# Shaping a helical minibinder against MGME1

A phenylalanine stands out in this site on MGME1, the human mitochondrial genome maintenance exonuclease 1 (UniProt Q9BQP7). It belongs to a mostly helical surface that mixes hydrophobic side chains with positively charged ones. All structures and binding effects described here came from computation rather than measurement.

Target sequence: VPQNWFPIFNPERSDKPNASDPSVPLKIPLQRNVIPSVTRVLQQTMTKQQVFLLERWKQRMILELGEDGFKEYTSNVFLQGKRFHEALESILSPQETLKERDENLLKSGYIESVQHILKDVSGVRALESAVQHETLNYIGLLDCVAEYQGKLCVIDWKTSEKPKPFIQSTFDNPLQVVAYMGAMNHDTNYSFQVQCGLIVVAYKDGSPAHPHFMDAELCSQYWTKWLLRLEEYTEKKKNQ

Starting binder, 104 residues: SPELAEELVQSIEWLAKEVEELLRMGDLWYAVWMARMAVDFAEDLGDPELVRRAAELIVRVARIAGRPELVEEAIRVFEELARRNPDPEIREIAEEAIRRLREL

That phenylalanine, F171, met binder residues W14, M34 and M37. The binder presented its first two helices and the loop between them, reaching from target F52 and L53 to target Y222 and K225. Each candidate was made from the best design so far, called the reference.

## V32L

Binder V32, in helix 2, had no steady contact with the target and was changed to leucine. The predicted verdict on V32L was improved binding, and this candidate became the reference.

L32 made no steady contact either, so the effect was probably indirect. Leucine suits a helix better than β-branched valine does, and it may have steadied the segment that presents binder W29, Y30 and W33.

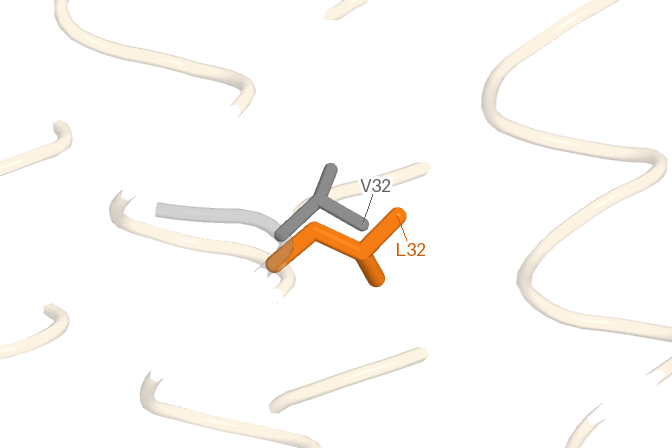
V32L, with the old side chain gray and the new one orange; target residues, blue in these close-ups, are too distant to appear here. Each close-up shows one of several predicted models, with close polar atoms joined by dashes; some don't hold up in repeat predictions, and the text doesn't count them.

## L32A, R53L and R60L

Binder L32 became alanine, while the binder's own R53 and R60, in helix 3, became leucines. None had engaged the target. With these substitutions, the complex was predicted to form far less readily, and the reference stayed.

The new residues also lay outside the interface, so contacts did not explain the loss. Replacing charged arginines with leucines may have removed internal salt bridges or exposed hydrophobic surface.

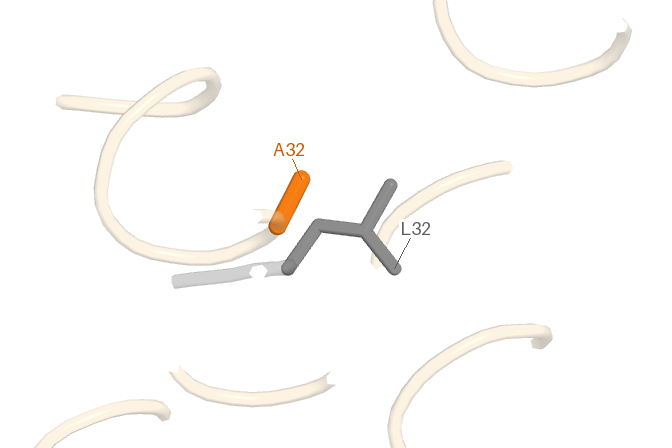
L32A, with no target residue close enough to draw.

## L32A and V59A

Alanines replaced binder L32 and, in helix 3, V59, neither of which held a target contact. The modelled interaction roughly matched that of the reference, which was kept.

The alanines stayed off the target. Elsewhere, binder W29 settled against target P165, and binder W33 met F166 and hydrogen-bonded to the P165 backbone, while binder L4 left target R56. These additions brought no evident net benefit.

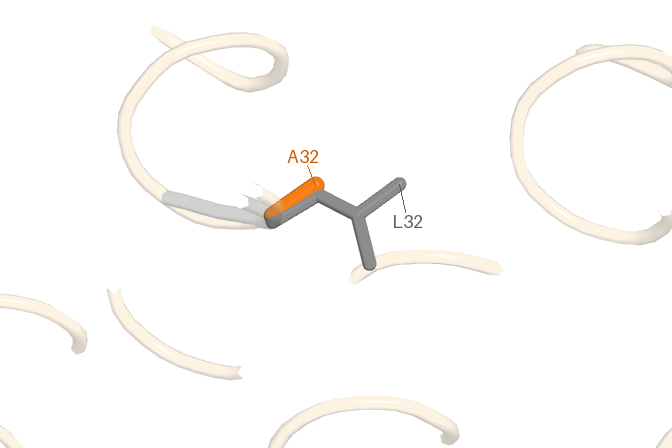
The L32A site, without any target residue in range.

## L32A alone

Here the only substitution was alanine for the noncontacting binder L32. Predicted affinity turned out essentially unchanged, and the reference retained leucine.

A32 had no target partner, and binder L4 again lost target R56. Since alanine did about as well as leucine, helix preference explained the earlier gain over valine better than bulk did. The result also pointed to R53L, R60L or both as the source of the large loss.

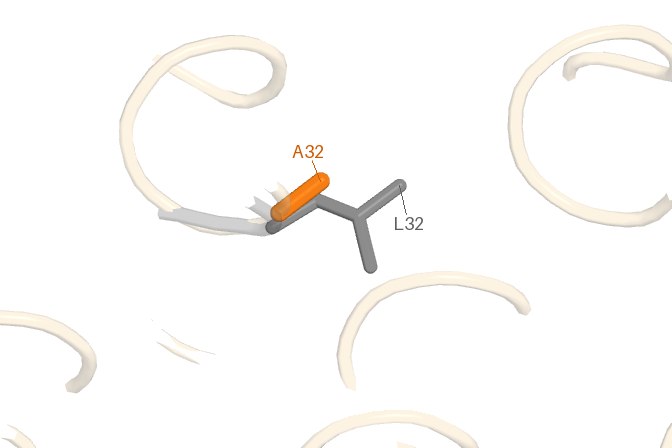
L32A as a single substitution, with no target residue nearby.

## L32A, V51I and A54V

L32A was combined with V51I and A54V, which enlarged two side chains in binder helix 3. None of the original residues touched the target consistently. Engagement was expected to remain about steady, and the reference stood.

The replacements found no target partners, and binder L4 once more parted from target R56. Helix 3 apparently accommodated the modest extra volume.

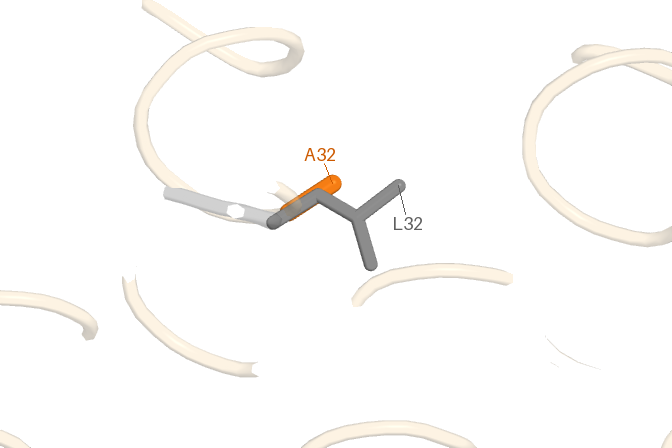
L32A in close-up, too far from the target for its residues to appear.

## I12V, A16L and L32A

This candidate joined L32A to I12V and A16L in binder helix 1, all at positions without steady target contacts. Following these substitutions, the complex was computed to be slightly more stable. The new reference carried V12, L16 and A32.

None of them engaged the target, but binder L8 took over from L4 against target R56. Because L32A alone had been neutral, the helix 1 pair probably supplied the small gain, perhaps by adjusting how that helix sat in the bundle.

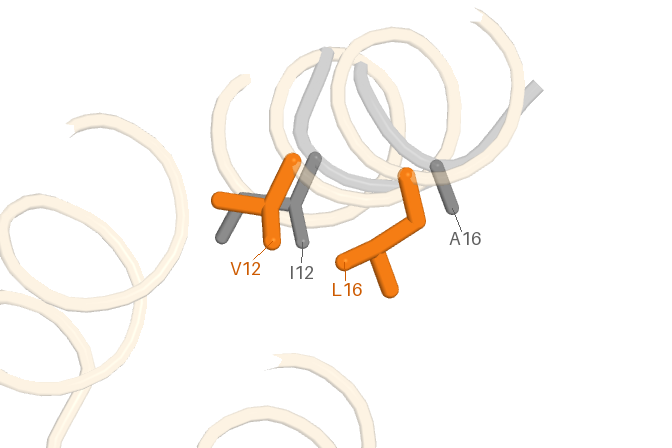
I12V and A16L, with no target residue within drawing distance.

## V12I, L16A and A74L

Binder V12 and L16 reverted to isoleucine and alanine, and A74 in helix 4 became leucine. All had been outside the interface. The computed verdict was about the same binding, so the reference was retained.

The new side chains remained outside it too. Binder Y30 gained a hydrogen bond to the target T170 backbone but left I199, binder D44 packed against target R60, and binder L8 lost target R56. These shifts may have roughly cancelled.

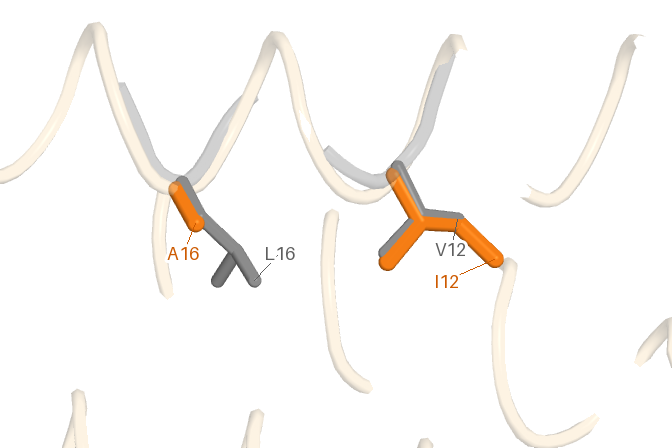
V12I and L16A, with no target residue near enough to show.

## V12I, L16A and I58L

The same reversions came with I58L in binder helix 3, again at positions lacking target contacts. The complex was predicted to form slightly less readily, and the candidate was set aside.

No substituted residue engaged the target. Binder S11 gained target F52, while binder L8, W29 and Y30 lost target R56, V201 and I199, respectively. Undoing the helix 1 pair could have accounted for so small a decline, leaving little evidence against I58L.

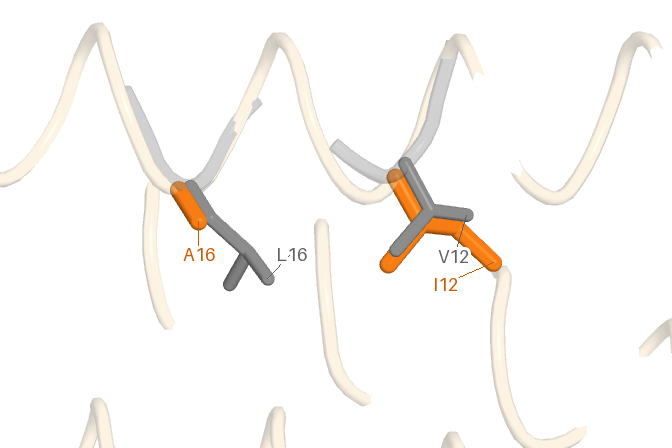
The reversions V12I and L16A, with the target out of range.

## V12I, L16A and E43L

Next the reversions accompanied E43L in binder helix 2. Like V12 and L16, E43 had no lasting target partner. The modelled interaction was slightly weaker than that of the reference, which stayed in place.

The replacements made no contacts of their own. Binder D44 gained packing against target R60, and binder L8 lost target R56. Once again, the reversions alone could have explained the difference.

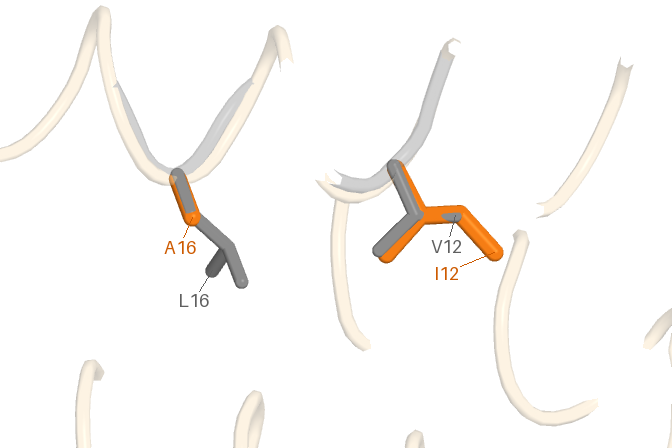
Binder substitutions V12I and L16A, without nearby target residues.

## V12I, L16A and L23A

Alongside the two reversions, binder L23, late in helix 1, was shortened to alanine. None of the three had rested against the target. Predicted affinity turned out far lower, and the reference was unchanged.

The new residues stayed clear of the target, but binder L8 lost target R56, binder Y30 lost target I199, and the salt bridge from binder D40 to target R60 disappeared. The reversions had cost little elsewhere, which implicated L23A. The leucine may have braced the turn carrying binder M25 and D27.

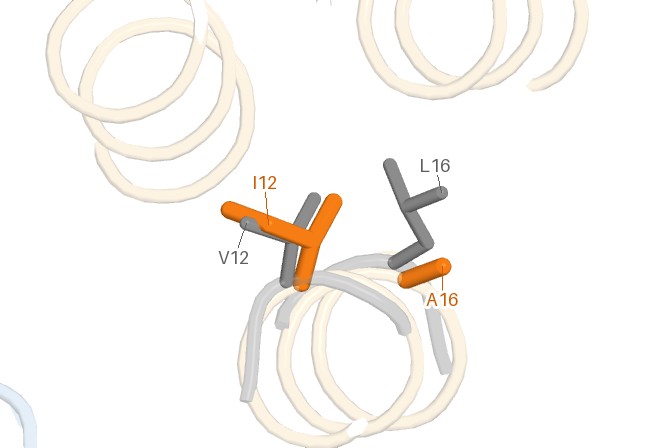
V12I and L16A in close-up, with no target residue close by.

## L45T, V51I, I58L and A97L

This candidate changed binder L45 in helix 2, V51 and I58 in helix 3, and A97 in helix 5, none a steady target contact. Its engagement with the target was expected to intensify, and all four substitutions entered the reference.

The new residues did not join the interface, and binder W29 actually lost target V201, so contacts offered no explanation. Better internal packing was plausible, but no single substitution could be credited.

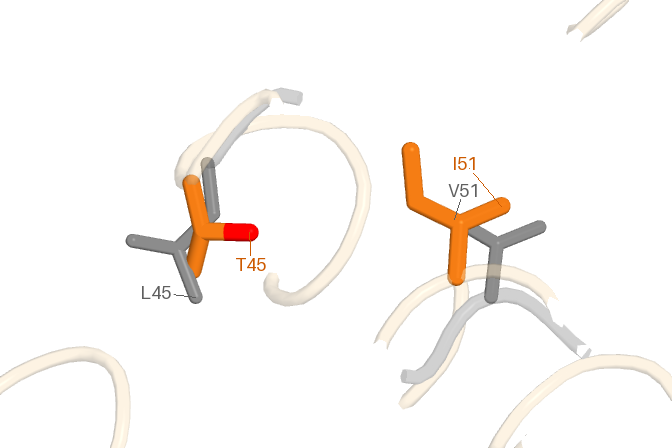
L45T and V51I, with no target residue close enough to include.

## L15I and F41D

Binder L15, which lay against target L53 and F171, became isoleucine. Binder F41 in helix 2, which touched target L53, R56, R60 and I167, became aspartate. The resulting complex was computed to be less stable, and neither substitution was kept.

I15 retained the leucine's partners, whereas D41 only grazed target L53 and R56. Binder W14 lost target L53, binder M37 lost target I167, and binder W33 traded target T170 for packing and a hydrogen bond with S169. Although not isolated, F41D seemed the likelier cause: a negative charge near the arginines probably could not replace a ring covering hydrophobic surface.

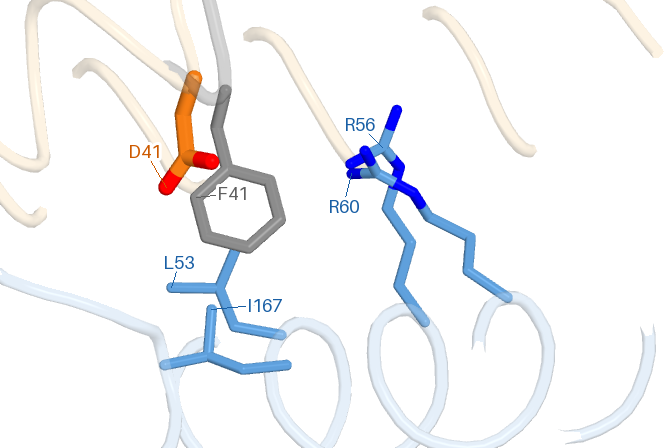
F41D with target L53, R56, R60 and I167.

## L8Y, W14L and M25V

Three residues of binder helix 1 changed together. L8 had touched target F52 and R56, and W14 had covered target Q49, Q50, L53 and F171. M25 had nestled among target L218, Q221, Y222 and K225, with a backbone hydrogen bond to Q221. The predicted verdict was greatly reduced binding, and the reference held.

The candidate could not be placed reliably on the target, so its contacts were unknown. A bulkier, more polar tyrosine, loss of the broad tryptophan ring, and a short, branched valine could each have contributed.

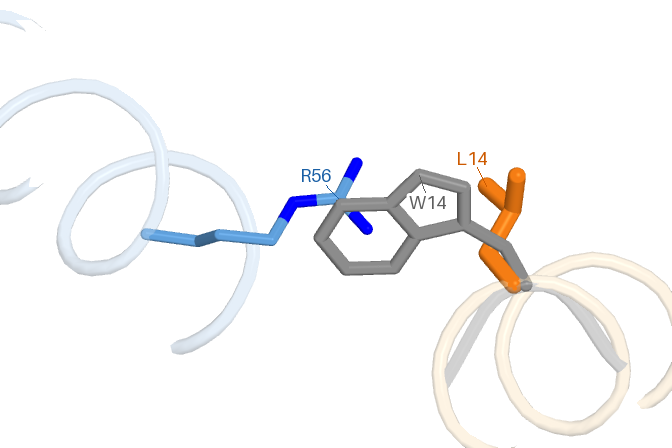
W14L and target R56, with the previous binder superimposed on the new pose.

## E6K, A54V and E69D

Binder E6 in helix 1 reversed its charge, A54 in helix 3 grew to valine, and E69 in helix 4 shortened to aspartate. None had a regular target partner. The complex was predicted to form about as readily, and the reference remained.

Only D69 reached the target, brushing H210. Binder W29 and D40 gained target V201 and K164, respectively, and binder W33 shifted from target T170 to S169. Binder W14 and M34 both lost target F171, which may have offset those gains.

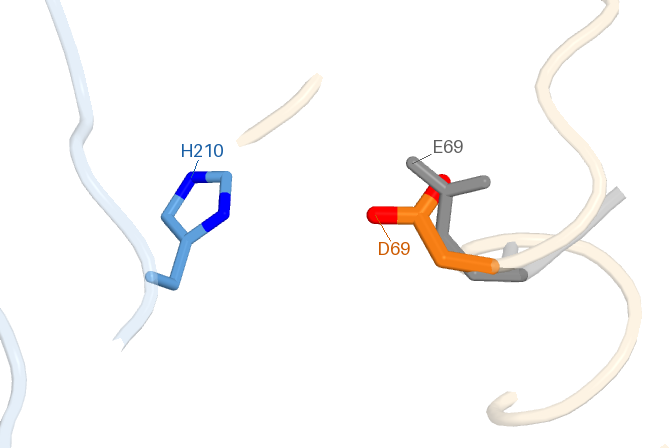
E69D with target H210.

## The final design and what the predictions favored

The best design carried I12V, A16L, V32A, L45T, V51I, I58L and A97L relative to the start. It was predicted to bind far better, with a confidently modelled interface.

Final sequence: SPELAEELVQSVEWLLKEVEELLRMGDLWYAAWMARMAVDFAEDTGDPELIRRAAELLVRVARIAGRPELVEEAIRVFEELARRNPDPEIREIAEELIRRLREL

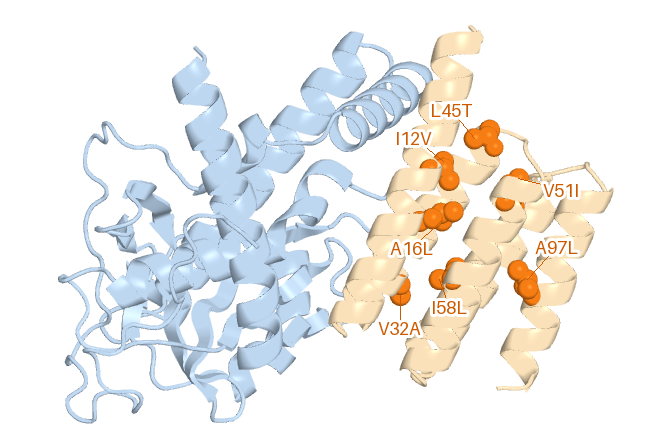
The final complex, with the target pale blue, the binder pale orange and side chains that differ from the start as orange spheres.

The predictions favored large hydrophobic side chains over the target's nonpolar patch: binder W14, L15, M34 and M37 around target F171, binder L8 on target F52, and binder W33 and F41 against target I167. Binder L22 and M25 covered target Y222.

Polar groups completed the favored interface, though these positions were never varied. Acidic binder residues formed salt bridges, E21 with target K225, D40 with target R60, and D44 with target R56 and R60. Hydrogen bonds joined binder D27 to target H212 and Y222, binder W29 to target H210, and binder Y30 to target N173.

Every predicted gain came from substitutions outside this contact surface, including a helix-friendly residue at binder position 32. The predictions favored keeping binder L23 and the helix 3 arginines, and they argued against combinations that stripped the aromatic ring from F41 or replaced L8, W14 and M25 together.